Researcher: The target is a bacterial threonyl-tRNA synthetase editing domain-containing protein: MKLLTFYCDRFAYRTEAPSLEGVAPVALDEAVEGAVVAWFHLEAGDAERLGKVTTGAIKHLKWLARKWGTRRIVLHSFAHLAETTAPPEAALAFLERAESRLVKAGYEVHRTAFGHTHRLEMAVPGPSLAKVFKSL

The starting minibinder is: MSIRARLMRDGDRDRYRVTISDATPKQQELVKAALEERSPDSLAGFLAAIADLFDELAEESGSRATIKVHELPDGDILLQIEIRIDR

Modelled complex:
């Protein structure tokens, strides 16, 4: 699993179009201020170890949220970080598990529209912890 | 300064094309050096190269980036990065 995480002073997202067959269209036009924003990509083989990669991702995101003094997390599926891609069902299962566990841990969780293309706008401060790449 | 890039999947890797505008000659050289040093062939590698540039600029003058991303229907990605450097 690949995880590209930003801290954003502001993260704005707007749905462009559905990109997966059978996905109900969702219209979002939202912005979140002061958030850890996670772009995640599940790779081939991650579906068979979903519990491990989910736990590793949650630990990483909670660590960054503490470093930035925020409880806001945005989850964004972004299958452009690796050479292989897990089935969409695995990525959605990860998203739902991560959201549920982070909410239970007291985080304010937002998510982009799964199975859609978006227009994104991010305000990222200069410190290196505002953009972290992790392979799980 | 403004960096525009189009990232295209070519087989099992990405390629990119980059345009730099509203940049001093020194800023253009910094962007070129960061991209040459990393020689990225993926979106993750490209963003890492740009992140190193942000770190260098932030230490010198306190910088902030605005990043716009447009995921196209064909799977290509358009990036626009505006770096504001406060002096």
């Amino acid at each position: 699993m690949k995880l590209l995480t930003f801290y954003c002073d502001r993260f704005a997202y707007r749905t462009e179009a559905p990109s997966l067959e059978g996905v109900a269209p969702v219209a979002l036009d939202e912005a979140v201020e002061g958030a850890v924003v996670a772009w995640f990509h599940l790779e081939a083989g991650d579906a068979e170890r979903l519990g491990k990669v989910t736990t590793g991702a949650i630990k990483h995101l909670k660590w960054l949220a503490r470093k930035w003094g925020t409880r806001r997390i945005v989850l964004h599926s972004f299958a452009h970080l690796a050479e292989t891609t897990a089935p969409p069902e695995a990525a959605l299962a990860f998203l739902e598990r991560a959201e549920s566990r982070l909410v239970k841990a007291g985080y304010e969780v937002h998510r982009t529209a799964f199975g859609h293309t978006h227009r994104l706008e991010m305000a990222v401060p200069g410190p290196s912890l505002a953009k972290v790449f992790k392979s799980l | 300064m403004s960096i525009r890039a189009r990232l295209m999947r070519d087989g099992d890797r990405d390629r990119y094309r980059v345009t730099i505008s509203d940049a001093t000659p020194k800023q253009q050289e910094l962007v070129k050096a960061a991209l040459e040093e990393r020689s990225p062939d993926s979106l993750a590698g490209f963003l890492a190269a740009i992140a190193d540039l942000f770190d260098e600029l932030a230490e010198e003058s306190g910088s902030r980036a605005t990043i716009k991303v447009h995921e196209l229907p064909d799977g290509d990605i358009l990036l626009q990065i505006e770096i504001r450097i406060d002096r």

Modeller: All structures and binding effects here are computed predictions, not experimental measurements.

Researcher: What happens when binder strand 3 takes lysine 68 to arginine and valine 69 to glycine?

Modeller: The pair is predicted to be very harmful, leaving no reliable placement on the target. Lys68 originally touches target Glu121, while Val69 packs against target Trp39 and Leu120 and shares a backbone hydrogen bond with Leu120. Glycine plausibly empties that hydrophobic site and loosens the strand, but neither mutation is isolated.

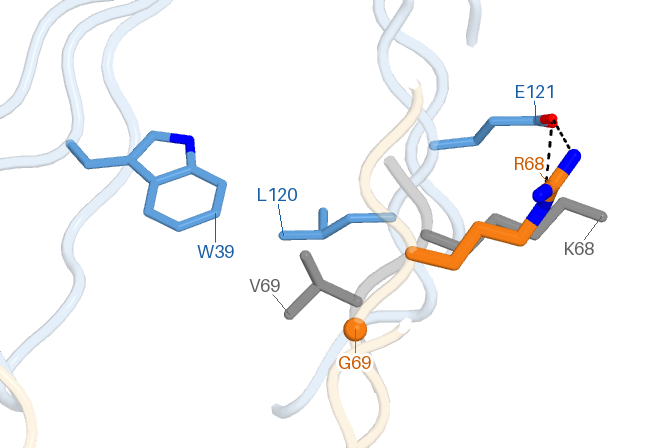
Valine 69 to glycine and lysine 68 to arginine near target Trp39, Leu120 and Glu121, with old side chains gray, new ones orange and target residues blue. Each close-up shows one of several predicted models, with close polar atoms joined by dashes; the text goes by what most predictions agree on, which may be fewer bonds.

Researcher: And serine 42 to leucine, in a loop?

Modeller: It is predicted to be neutral. Leucine reaches target Ala82 and Glu83, where serine has no stable contact, but binder Thr66 loses target Glu121. The starting design remains the template, our best so far.

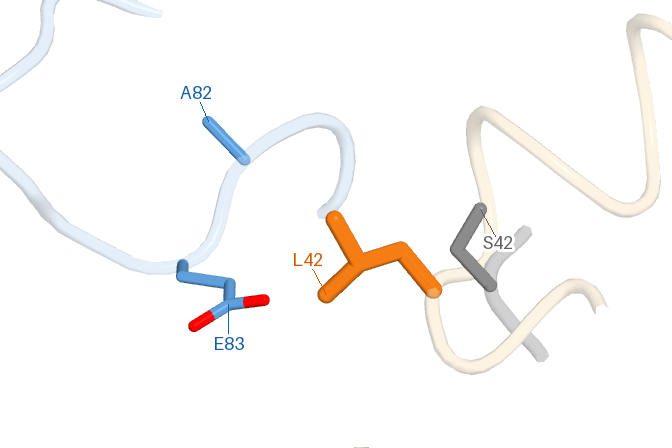
Serine 42 to leucine beside target Ala82 and Glu83.

Researcher: What about arginine 9 to tyrosine in strand 1, with isoleucine 67 to arginine in strand 3?

Modeller: This is a far poorer predicted binder, with no trustworthy complex. In the template, Arg9 only grazes target His80, whereas Ile67 both packs and pairs its backbone with target Met122. Putting a charge against that greasy side chain is the likelier problem.

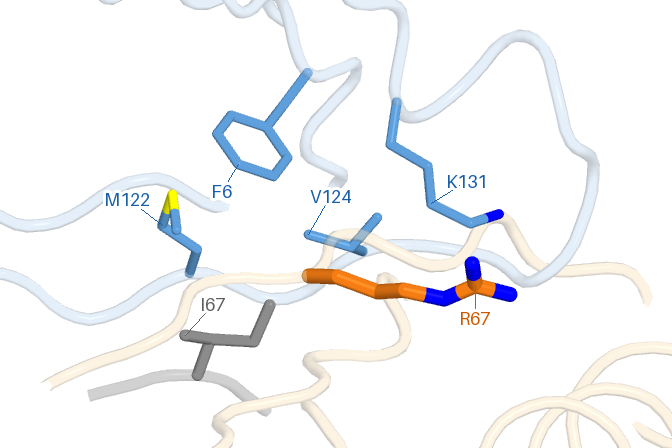
Isoleucine 67 to arginine, overlaid on the template, near target Phe6, Met122 and Val124.

Researcher: Proline 25 to glycine, in helix 1?

Modeller: That is predicted to be harmless, and the template stands. Neither residue steadily touches the target. Some distant contacts shift, with binder Glu71 trading its hydrogen bond to target His80 for one to the His118 backbone.

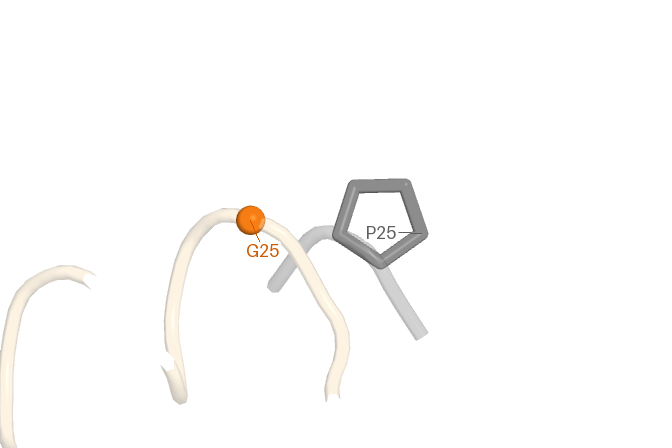
Proline 25 to glycine, with no target residue close enough to draw.

Researcher: How do serine 63 to glycine and arginine 64 to threonine fare, in strand 3?

Modeller: They are predicted to boost binding, giving a new template. Ser63 only brushes target Pro125 and Gly126, but Gly63 forms a backbone hydrogen bond with Gly126. Thr64 gives up arginine's salt bridge to target Asp9 and rests on target Ala123. Flexible glycine and strand-favoring threonine may together extend the strand pairing.

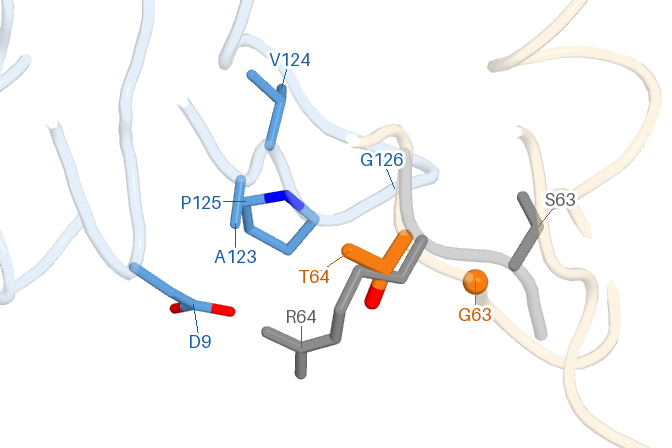
Serine 63 to glycine and arginine 64 to threonine near target Asp9, Ala123 and Gly126.

Researcher: Then threonine 64 to asparagine with glutamate 71 to lysine, along the same strand?

Modeller: These are predicted to be strongly deleterious, and the binder's position becomes uncertain. Thr64 sits on target Ala123 in the template, while Glu71 hydrogen-bonds to target His80 and touches Thr117. Lysine cannot accept a hydrogen bond and asparagine suits strands less well, so either could be responsible.

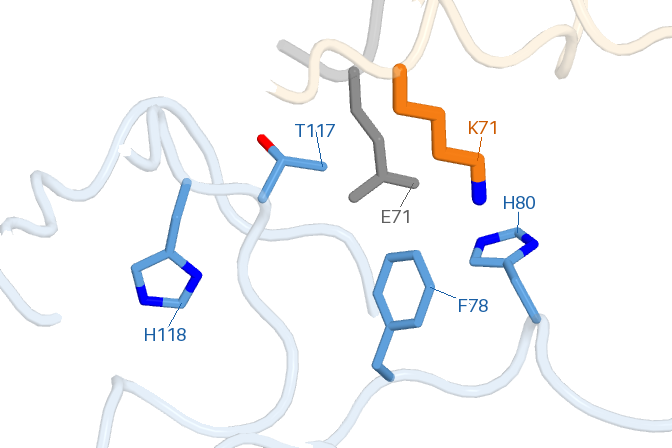
Glutamate 71 to lysine near target His80 and Thr117.

Researcher: Glutamate 71 to isoleucine, plus isoleucine 77 to histidine in strand 4?

Modeller: Binding is predicted to diminish sharply, with no convincing arrangement. Both original residues meet target His80, Glu71 by hydrogen bonding and Ile77 by packing. Exchanging their polar and nonpolar roles probably spoils that fit.

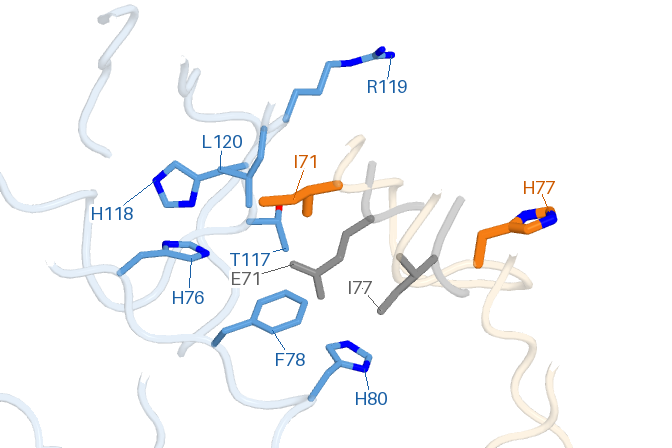
Glutamate 71 to isoleucine and isoleucine 77 to histidine, overlaid on the template, around target His80.

Researcher: What does lysine 68 to aspartate do alone?

Modeller: It makes a much poorer predicted binder that fails to settle on the target. Lys68 lies against target Glu121, so a short acidic replacement probably brings repulsion into the middle of the paired strands.

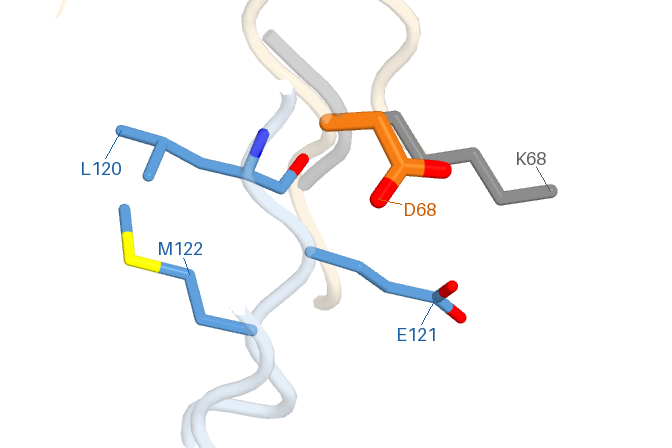
Lysine 68 to aspartate, overlaid on the template, opposite target Glu121.

Researcher: And leucine 7 to arginine in strand 1, with lysine 68 to arginine?

Modeller: The combination is predicted to be beneficial and becomes the template. Arg68 keeps lysine's packing on target Glu121 and adds a salt bridge. Arg7 just reaches target His80, where leucine has no lasting contact. The credit cannot be divided, but this points to Gly69 as the first design's problem.

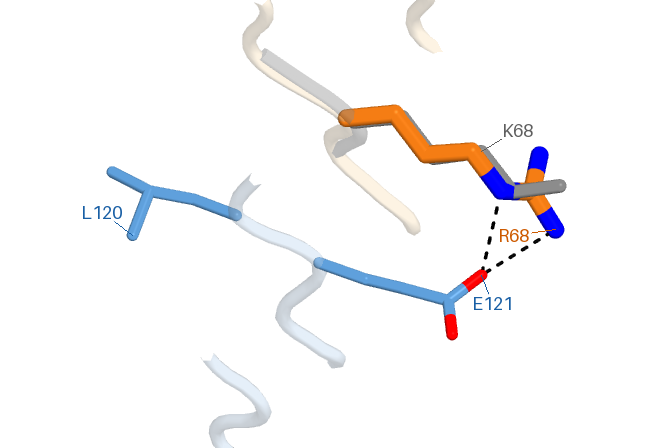
Lysine 68 to arginine beside target Leu120 and Glu121.

Researcher: How about threonine 66 to isoleucine with arginine 68 to lysine?

Modeller: They are predicted to be neutral, so neither is kept. Position 66 moves its packing from target Glu121 to Ala123, and Lys68 touches Glu121 without the salt bridge. Either that bridge matters little or isoleucine compensates.

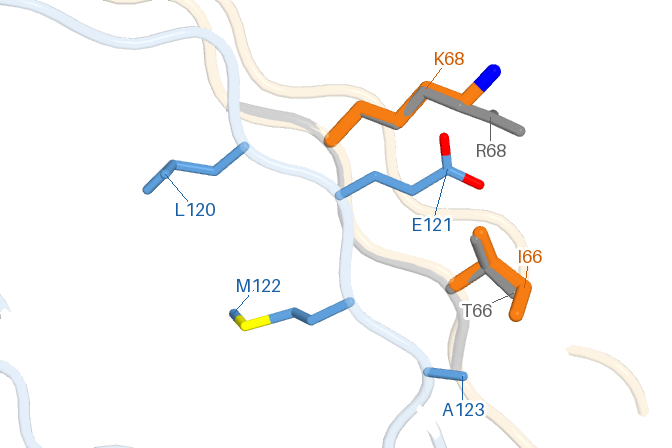
Threonine 66 to isoleucine and arginine 68 to lysine near target Glu121 and Ala123.

Researcher: Glutamate 59 to glutamine, in helix 2?

Modeller: Predicted binding is essentially unchanged, as is the template. Both side chains only skim target Pro127, so the charge seems unimportant. Binder Asp55 loses its Pro127 contact at no evident cost.

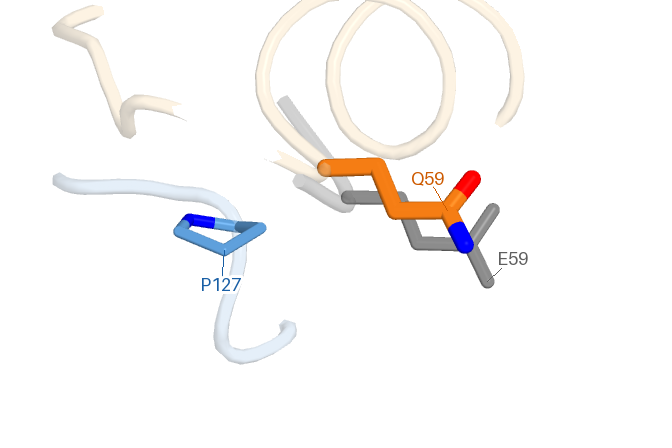
Glutamate 59 to glutamine near target Pro127.

Researcher: Arginine 68 to lysine together with glutamate 71 to histidine?

Modeller: This design is predicted to be very deleterious, with no dependable binding mode. The template has Arg68 bridging to target Glu121 and Glu71 engaging target His80 and Thr117. Since lysine is tolerated at 68 in other designs, losing the glutamate is the stronger suspect.

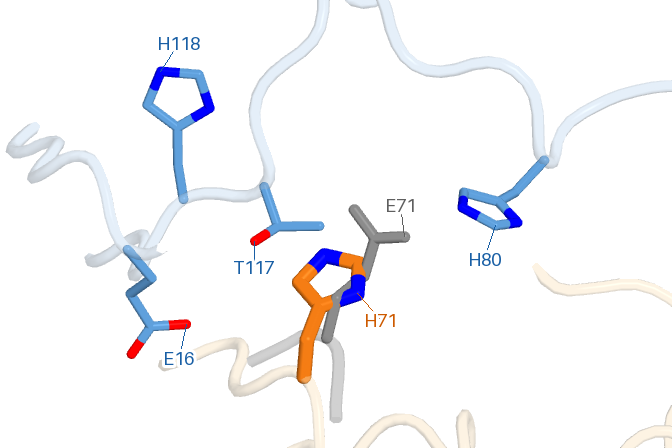
Glutamate 71 to histidine near target Glu16, His80 and Thr117.

Researcher: What about isoleucine 67 to valine?

Modeller: It is predicted to be harmless but is not adopted. Valine, also branched and hydrophobic, preserves the packing and backbone bond with target Met122, although binder Asp55 and Ala58 lose target Pro127 and Gly126, respectively.

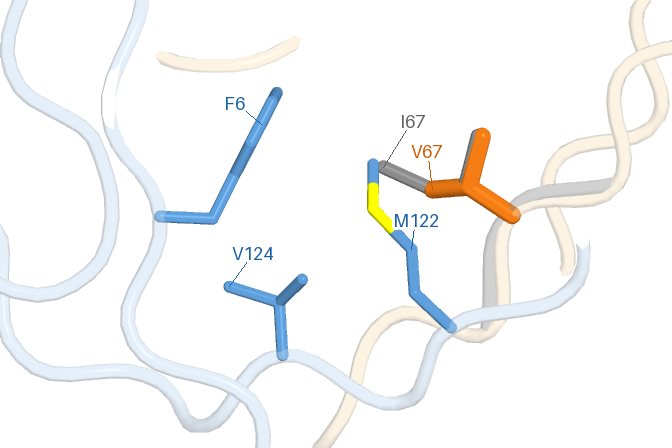
Isoleucine 67 to valine near target Phe6, Met122 and Val124.

Researcher: Alanine 58 to glycine in helix 2, with valine 69 to alanine?

Modeller: These are predicted to diminish binding greatly, leaving the complex ill defined. Ala58 normally rests on target Gly126 and Pro127, and Val69 on target Trp39 and Leu120. Shrinking Val69 again probably costs hydrophobic packing, though glycine may also weaken the helix.

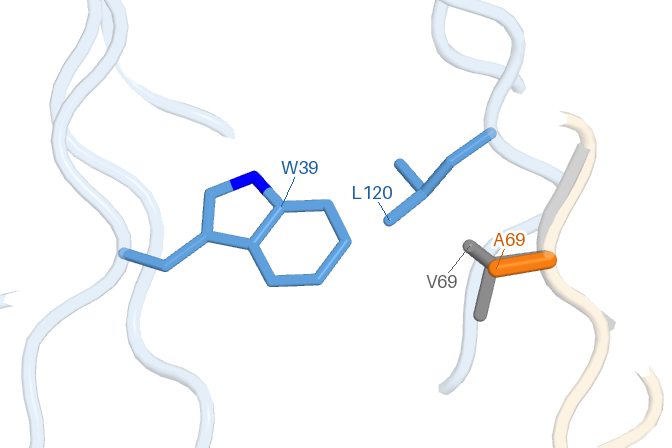
Valine 69 to alanine beside target Trp39 and Leu120.

Researcher: And alanine 58 to glutamate with glutamate 71 to arginine?

Modeller: The result is a far poorer predicted binder without a credible docked structure. Glutamate puts a charge where Ala58 meets target Gly126 and Pro127, and arginine removes the acidic partner of target His80. Every replacement of Glu71 so far fares badly, though always alongside another mutation.

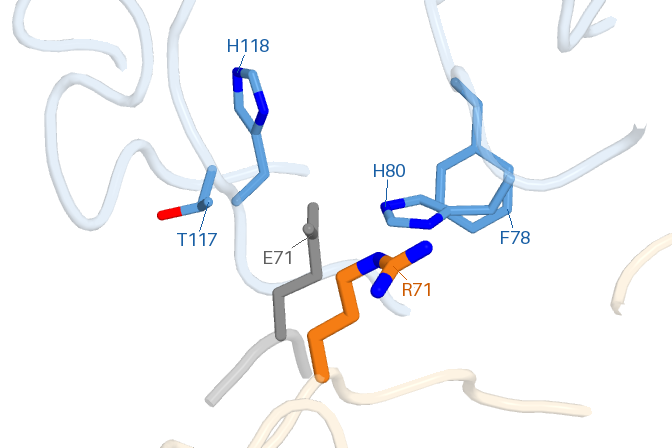
Glutamate 71 to arginine, overlaid on the template, near target Phe78, His80 and Thr117.

Researcher: Alanine 44 to glutamate and alanine 58 to leucine, both in helix 2?

Modeller: Together they are predicted to be neutral, and the template stays. Glu44 touches target Phe133 as alanine does, while Leu58 keeps target Gly126 but loses Pro127. Both sites apparently have room for larger residues.

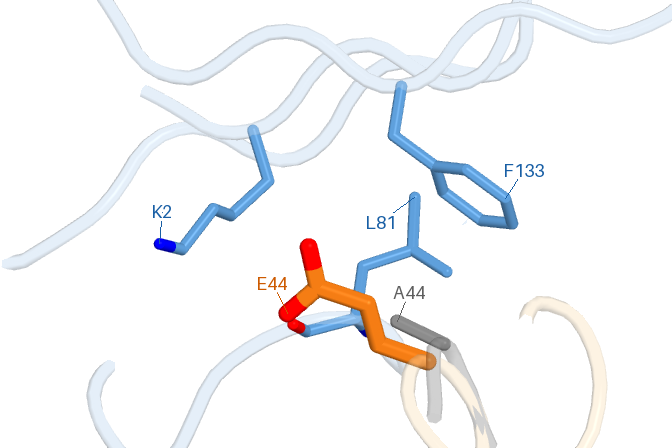
Alanine 44 to glutamate near target Lys2, Leu81 and Phe133.

Researcher: What about alanine 44 to isoleucine?

Modeller: It is predicted to be helpful and is carried forward. Isoleucine keeps alanine's contact with target Phe133 and adds Leu4 and Leu81. Filling this hydrophobic patch seems to outweigh binder Asp55 losing target Pro127 and binder Ala58 losing target Gly126.

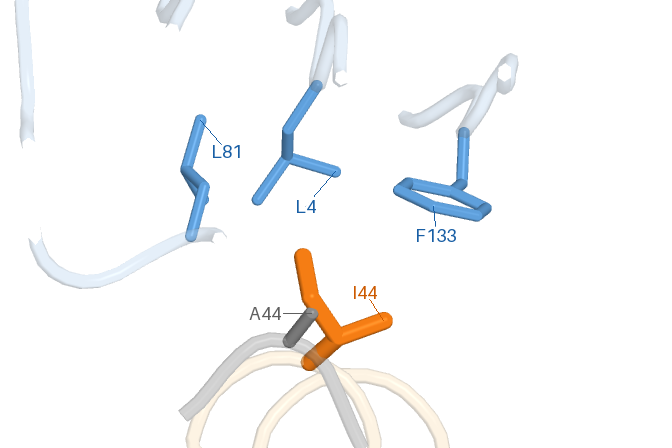
Alanine 44 to isoleucine among target Leu4, Leu81 and Phe133.

Researcher: Which design comes out best overall?

Modeller: That last one, with Arg7, Ile44, Gly63, Thr64 and Arg68, is a far better predicted binder than the start and has a confidently modelled interface: MSIRARRMRDGDRDRYRVTISDATPKQQELVKAALEERSPDSLIGFLAAIADLFDELAEESGGTATIRVHELPDGDILLQIEIRIDR

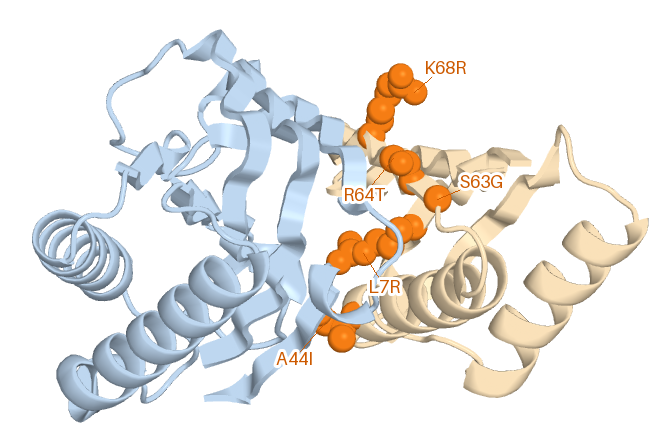
The final complex, with target pale blue, binder pale orange and side chains that differ from the start as orange spheres.

Researcher: So what does this target want from a binder?

Modeller: The predictions favor a strand that pairs through binder positions 63, 65, 67 and 69 with target Gly126, Val124, Met122 and Leu120. They favor glycine with threonine at 63 and 64, branched hydrophobic residues at 67 and 69, and a positive side chain at 68 facing target Glu121.

Around target His80, the preferred design has Glu71 and Arg7 hydrogen bonding and Ile77 packing. On helix 2, it has a sizeable hydrophobic residue at 44, Leu43 against target Phe78, and Asp55 forming a salt bridge with target Lys131.

The clearest thing to avoid is aspartate at 68. Shrinking Val69, charging position 67 and replacing Glu71 also look unfavorable, though that evidence comes only from paired mutations.